# Editing a minibinder against a PqqD family protein

The target is a bacterial protein of the PqqD family, possibly a single domain of a larger chain. Its binding site combines an exposed β-strand with helices bearing aromatic and aliphatic side chains, bordered by lysines and arginines. The 81-residue binder lays a short strand along the target's strand, with helices and loops covering the surface nearby.

Target sequence: MSVNLLDLIPQKKLESRENEDGTITILKPKYQNKFMKKYVLPRMKKPHFNVNLDEYGSFVWKHIDGDKTVEDIGKDLQKNFSEKIEPVYERLSVFIHSLVRYKFIEFKNYHPEKEEKGSK

Starting binder sequence: SLEARILSLMAEGLKSPKGAIRAIDFIEEQIKEMKRKEMEAGMTVENADDPDYVNFNPDRPDSPSNELYYYLFQFYDLLDQ

In silico complex, binder last:
Amino acid sequence: MSVNLLDLIPQKKLESRENEDGTITILKPKYQNKFMKKYVLPRMKKPHFNVNLDEYGSFVWKHIDGDKTVEDIGKDLQKNFSEKIEPVYERLSVFIHSLVRYKFIEFKNYHPEKEEKGSK
Amino acid sequence: SLEARILSLMAEGLKSPKGAIRAIDFIEEQIKEMKRKEMEAGMTVENADDPDYVNFNPDRPDSPSNELYYYLFQFYDLLDQ
């Protein structure tokens, strides 16, 4: 793949909540279909996972709006955190790839699962 | 290996509700043990005894406990199909 990550436009796949301290918790549901609802979910303690982000991760998540590129988010990070965020694009790349891997986000202008459906 | 045991339990878990619960319970116990080890090693781990709370550190997304969460999330996705 010769796609430049910085040109990609992330968008959220999951709901989230903002905590009292301004940090984000992503809500990963445990079920969506009738089999899970009928046979598995009644034995679970909670219907979702609470995926807690720190200050940096929360800022990135809040700036994923389906319009900004990864590069734009990196510029926002530099404005807000200055030298503390450096090396910003290396760190952002690691985080964005993890969000994709866990299926918390997708890219509006690229769908690797669709293009990689026979070759990864 | 632990990975092999997890994959085996997940495969059996797709066959019945009781098997699914056993697989989920096993993976969650491994997560709790791994979080305790991470805390003892000096890592910051919030809610270590509750597998429904995930600490998703953007600079360390591949921590050992988060790799176990990757399997758990995969299993829920498979059950949802």

All structures and binding effects here are model predictions, not experimental findings. Each trial edits the parent, the best design so far, and is compared with it.

## Trial 1: Y53->G and Q81->Y

Y53, on the binder's strand, rests against target K46 and N50, while the terminal Q81 only grazes target N33. In the model, replacing both probably impairs binding.

G53 keeps just a faint touch on N50, and Y81 gains nothing. Glycine removes packing and makes a strand more flexible, a plausible cost, though the edits are not tested separately. The starting design remains the parent.

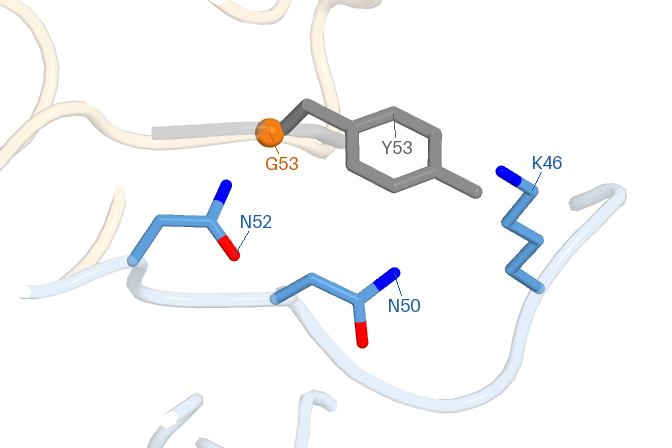
Y53->G beside target K46, N50 and N52, with the old side chain gray, the new one orange and target residues blue. In every panel, a dashed line is a polar contact in that particular model; a bond that most other predictions lack is treated as absent in the text.

## Trial 2: E67->W and F73->W

Both positions lie in the binder's third helix. E67 forms a salt bridge with target R101, and F73 sits among target K28, F49, Y102 and F104. Following these edits, the binder is predicted to bind more weakly, and they are dropped.

W67 loses the bridge and merely brushes Y102. W73 keeps the old neighbors and adds target V51, but binder D77 loses its bridge to K28. The lost charge pairs may outweigh the extra packing.

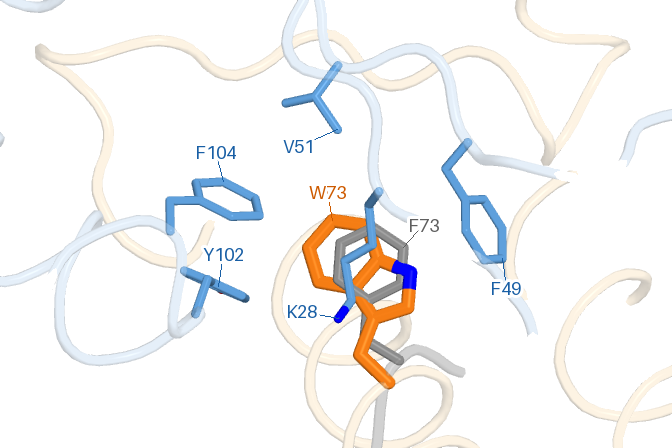
F73->W among target K28, F49, V51, Y102 and F104.

## Trial 3: D52->E and L79->W

Binder D52, just before the strand, pairs with target K30, touches K46 and shares a backbone hydrogen bond with N50. Binder L79, in the third helix, contacts target M36 and bonds through its backbone to N33. If both edits were made, predicted binding would probably be compromised, so the parent stays.

E52 preserves the old interactions and reaches target F49, while W79 spreads onto N33 and F35. However, binder Y53 shifts from target N50 to N52, and binder D80 loses its backbone bond to N33. The larger side chains may unsettle their neighbors.

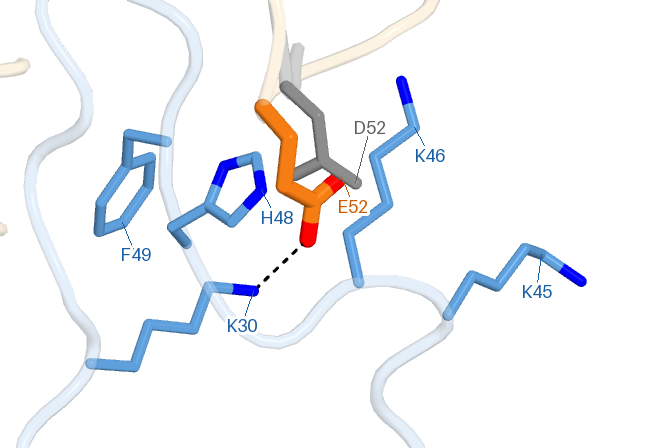
D52->E near target K30, K45, K46, H48 and F49.

## Trial 4: F73->R

This edit alters only binder F73, whose ring meets target K28, F49, Y102 and F104. Its computed effect on binding is detrimental, and it is discarded.

R73 hydrogen-bonds to the backbone of Y102 but leaves F49 and F104 and brings positive charge close to K28. Binder D77 also loses its bridge to target K103. A greasy patch edged by lysines appears to suit a neutral ring better than a cation.

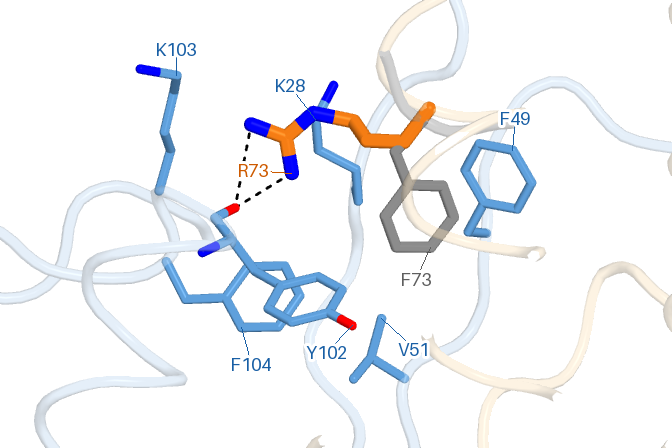
F73->R among target K28, F49, V51, Y102, K103 and F104.

## Trial 5: N66->Q and D77->Y

In the binder's third helix, N66 makes a backbone hydrogen bond to target Y102, and D77 bridges target K28 and K103. Together, the edits probably weaken modelled binding, and neither is kept.

Q66 hardly meets Y102, Y77 lies against K103 without a charge to offer, and binder E67 loses its bridge to target R101. Weaker charge pairing along this helix is a likely cause.

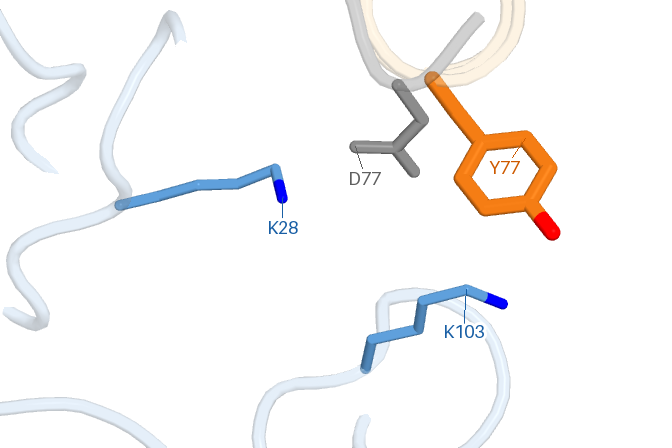
D77->Y beside target K28 and K103.

## Trial 6: V54->M and D80->N

Binder V54 pairs its backbone with target N50 and N52, and its side chain touches F49 and V51. Binder D80, ending the third helix, lies against target Y31 and Q32 and hydrogen-bonds to Q32 and N33. Following these edits, the binder is predicted to bind more strongly and becomes the parent.

M54 preserves the strand pairing and trades F49 for target Y102. N80 gives up some bonding to N33 but gains a bond to the backbone of target K30. Methionine's reach and the amide's ability to donate hydrogen bonds could each help, and the credit cannot be divided.

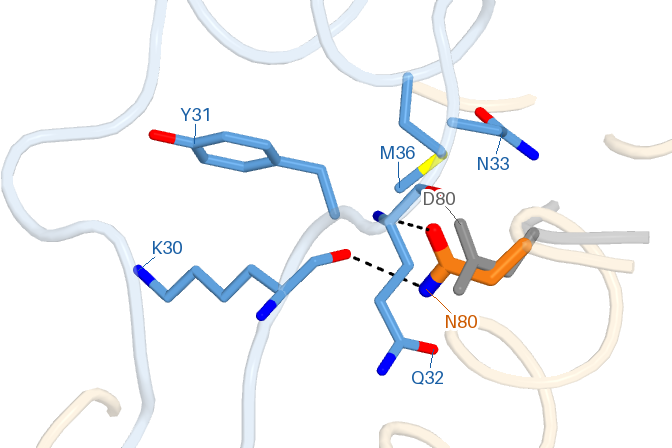
D80->N beside target K30, Y31, Q32, N33 and M36.

## Trial 7: Y70->F

Y70, in the binder's third helix, leans on target R101 and Y102. If it became phenylalanine, predicted binding would probably be almost untouched.

F70 keeps both contacts, suggesting that the hydroxyl contributes little. The parent retains tyrosine.

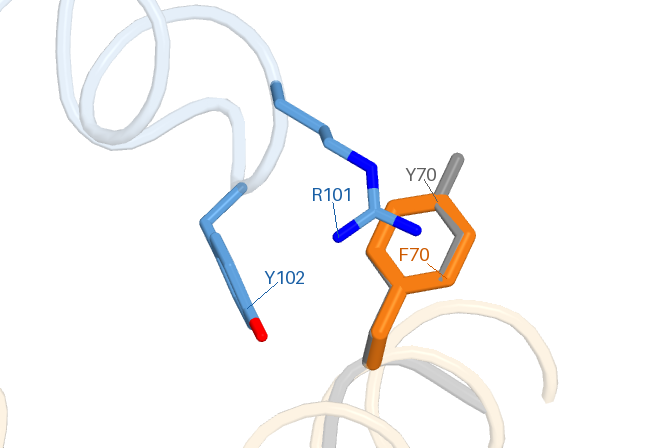
Y70->F beside target R101 and Y102.

## Trial 8: E67->Q

This edit removes the charge from binder E67, the salt-bridge partner of target R101. The computed effect on binding is roughly neutral, and the parent is unchanged.

Q67 hydrogen-bonds to R101 instead, so an uncharged polar partner seems sufficient. In trial 2, tryptophan offered R101 neither interaction, though F73->W may have caused that decline.

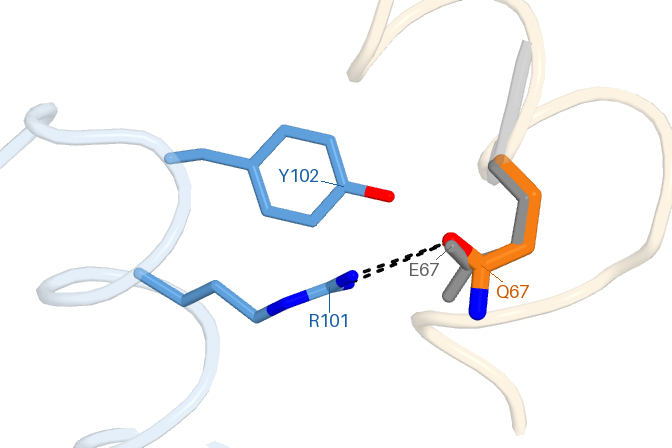
E67->Q beside target R101 and Y102.

## Trial 9: D52->L and F56->L

Binder D52 holds target K30 by charge and N50 by its backbone. F56, on the binder's strand, nestles among target V51, L53, F95, S98, L99, Y102 and F104, with a backbone bond to N52. The pair of edits probably impairs modelled binding severely and is rejected.

The binder shifts. L52 now bonds to target N52, binder M54 loses its bond to N50, and L56 moves out toward target Y56, R91 and F95. The bridges to target K30 and K46 disappear. Losing both a charge pair and a well-enclosed ring apparently lets the strand slip out of register.

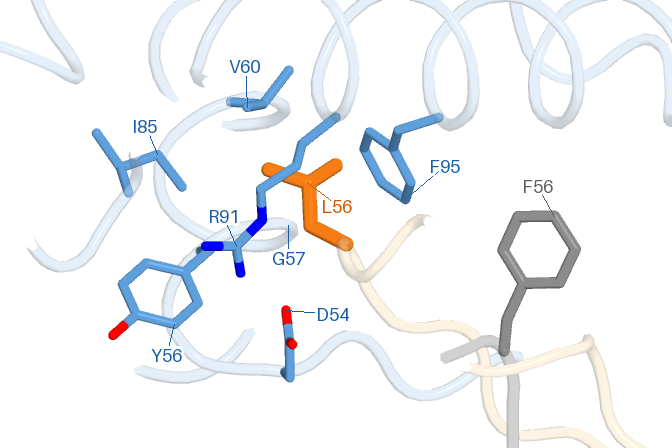
F56->L near target D54, Y56, G57, V60, I85, R91 and F95, with the parent overlaid on the edited binder's pose.

## Trial 10: F73->L and D77->M

In the parent, binder F73 touches target K28, F49, V51, Y102 and F104, and binder D77, a helical turn away, bridges K28 and K103. Following these edits, the binder is predicted to bind far more weakly, so the parent stands.

The binder adopts a different pose in which neither new residue holds a stable contact with the target. The ring and the acid may jointly fix this helix in place, consistent with trials 2, 4 and 5.

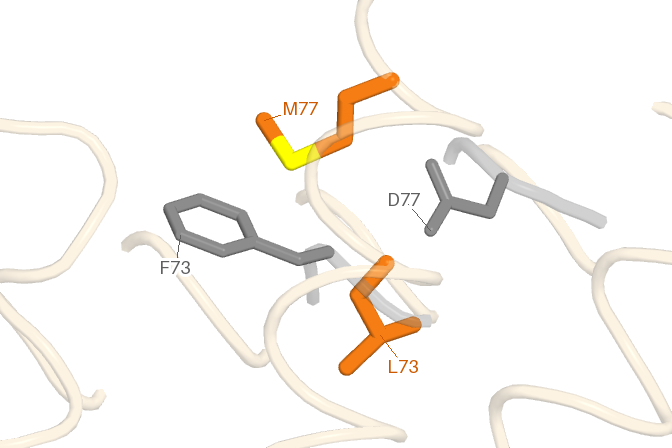
F73->L and D77->M, with the parent overlaid on the edited binder's pose and no target residue near enough to draw.

## Trial 11: P58->F

Binder P58, in the loop after the strand, touches target D54, Y56, G57 and F95. If it became phenylalanine, predicted binding would probably be improved, and the edit is carried forward.

F58 still meets Y56, G57 and F95, extends to target V60, I85, R91 and L92, and makes a backbone hydrogen bond to D54. The ring likely fills a largely hydrophobic pocket that proline only covers. Unlike proline, phenylalanine also has a backbone NH to donate.

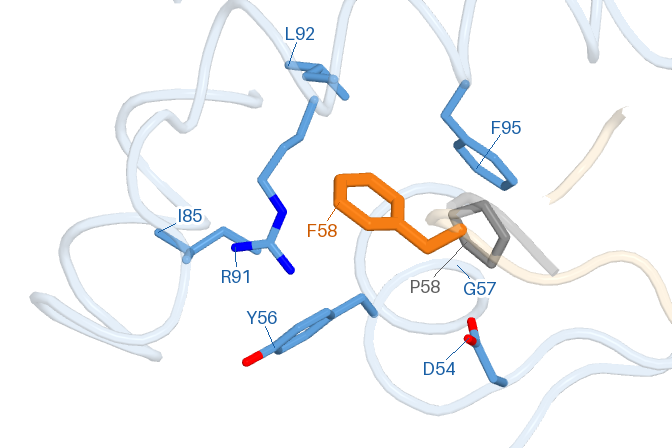
P58->F among target D54, Y56, G57, I85, R91, L92 and F95.

## Trial 12: E67->D

This edit shortens the binder acid that pairs with target R101. Its predicted effect on binding is about neutral, and the parent keeps glutamate.

D67 still forms the salt bridge, perhaps because the long arginine can adjust. As with glutamine, keeping a polar link seems to be enough.

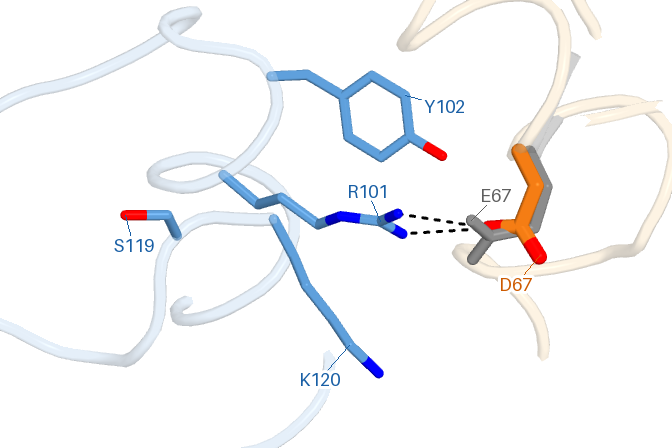
E67->D near target R101, Y102, S119 and K120.

## Trial 13: Y70->K

Binder Y70, lying against target R101 and Y102, becomes a positively charged residue. In the model, this probably makes little difference to binding, and it is not adopted.

K70 touches both residues despite sharing the charge of R101. Meanwhile binder D62 gains a bridge to R101, which may offset the repulsion. Together with trial 7, this suggests a tolerant position.

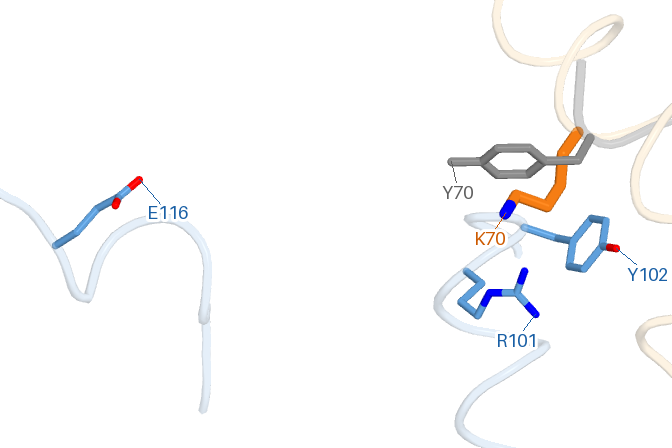
Y70->K near target R101, Y102 and E116.

## Trial 14: N80->E

Binder N80 rests on target Y31 and Q32 and hydrogen-bonds with K30, Q32 and N33. Following the edit, the binder is expected to bind about as strongly as before, so asparagine stays.

E80 retains only the Y31 contact and the backbone bond to N33, while binder D62 again bridges target R101. The amide's bonds thus appear dispensable, which cautions against attributing the gain in trial 6 to them.

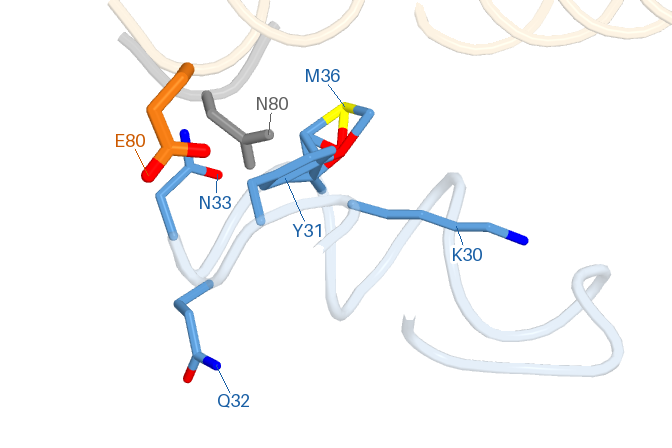
N80->E beside target K30, Y31, Q32, N33 and M36.

## Trial 15: E46->D and L72->R

E46, in a binder loop, only skims target N52, and L72, in the third helix, lies against target F49. If both edits were made, predicted binding would probably be compromised, and they are set aside.

D46 has no lasting contact. R72 still reaches F49 but places positive charge near target K30. Repulsion like that inferred in trial 4 is plausible, although a contribution from D46 cannot be excluded.

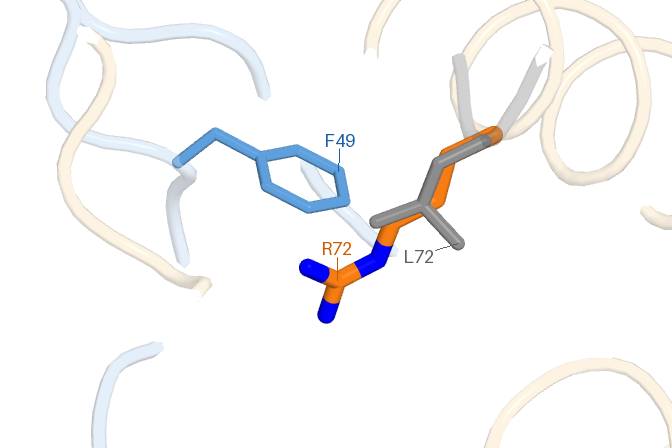
L72->R beside target F49.

## Trial 16: Y69->V

Y69, in the binder's third helix, contacts target F49 in the current parent. The computed effect of valine on binding is detrimental, and tyrosine is retained.

V69 makes no consistent target contact, and binder D77 loses its bridge to target K103. A new bridge from binder E28 to target R43 apparently fails to compensate. Valine is probably too short to reach F49, and its branching also suits helices poorly.

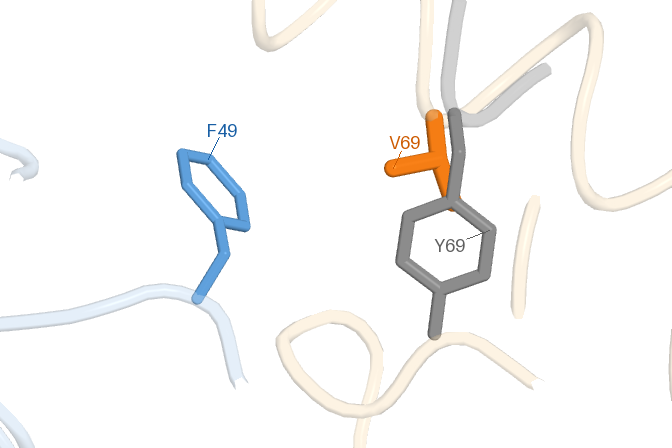
Y69->V beside target F49.

## What this target wants

The best design comes from trial 11 and carries V54->M, P58->F and D80->N. Its predicted binding is far better than the starting design's, with a confidently modelled interface.

Final binder sequence: SLEARILSLMAEGLKSPKGAIRAIDFIEEQIKEMKRKEMEAGMTVENADDPDYMNFNFDRPDSPSNELYYYLFQFYDLLNQ

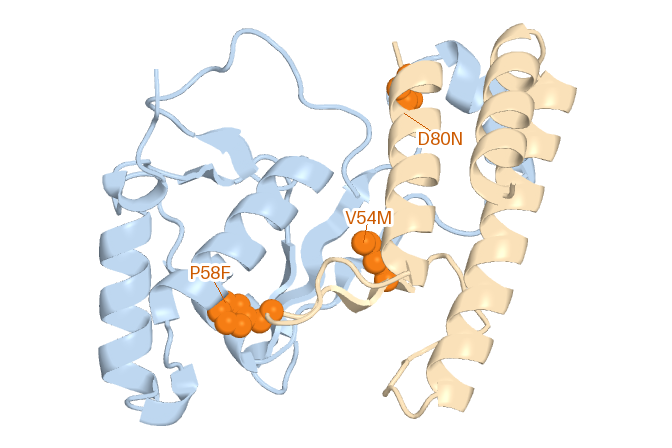
The final complex, with the target pale blue, the binder pale orange and side chains that differ from the start as orange spheres.

The predictions favor a binder strand paired with target N50 and N52, with Y53 retained and hydrophobic side chains alongside. Binder M54 reaches target V51 and Y102, F56 sits between L53, F95 and F104, and F58 fills the pocket by V60, I85 and L92. Only the phenylalanine at 58 is shown to help on its own.

On the binder's third helix, they favor Y69, L72 and F73 against target F49. Around this core, binder acids meet the target's positive rim: D50 with K46, D52 with K30, D59 with R91, and D77 with K28 and K103. Binder position 67 accepts an acid or amide, 70 accepts a ring or lysine, and 80 accepts asparagine or glutamate.

The predictions disfavor arginine near target K28 or K30, shrinking the interface aromatics, and removing the acids at binder 52 and 77, though much of this evidence comes from paired edits. Added bulk is favored where a pocket can receive it, as at binder 58, whereas designs with tryptophan at 67, 73 or 79 fare worse.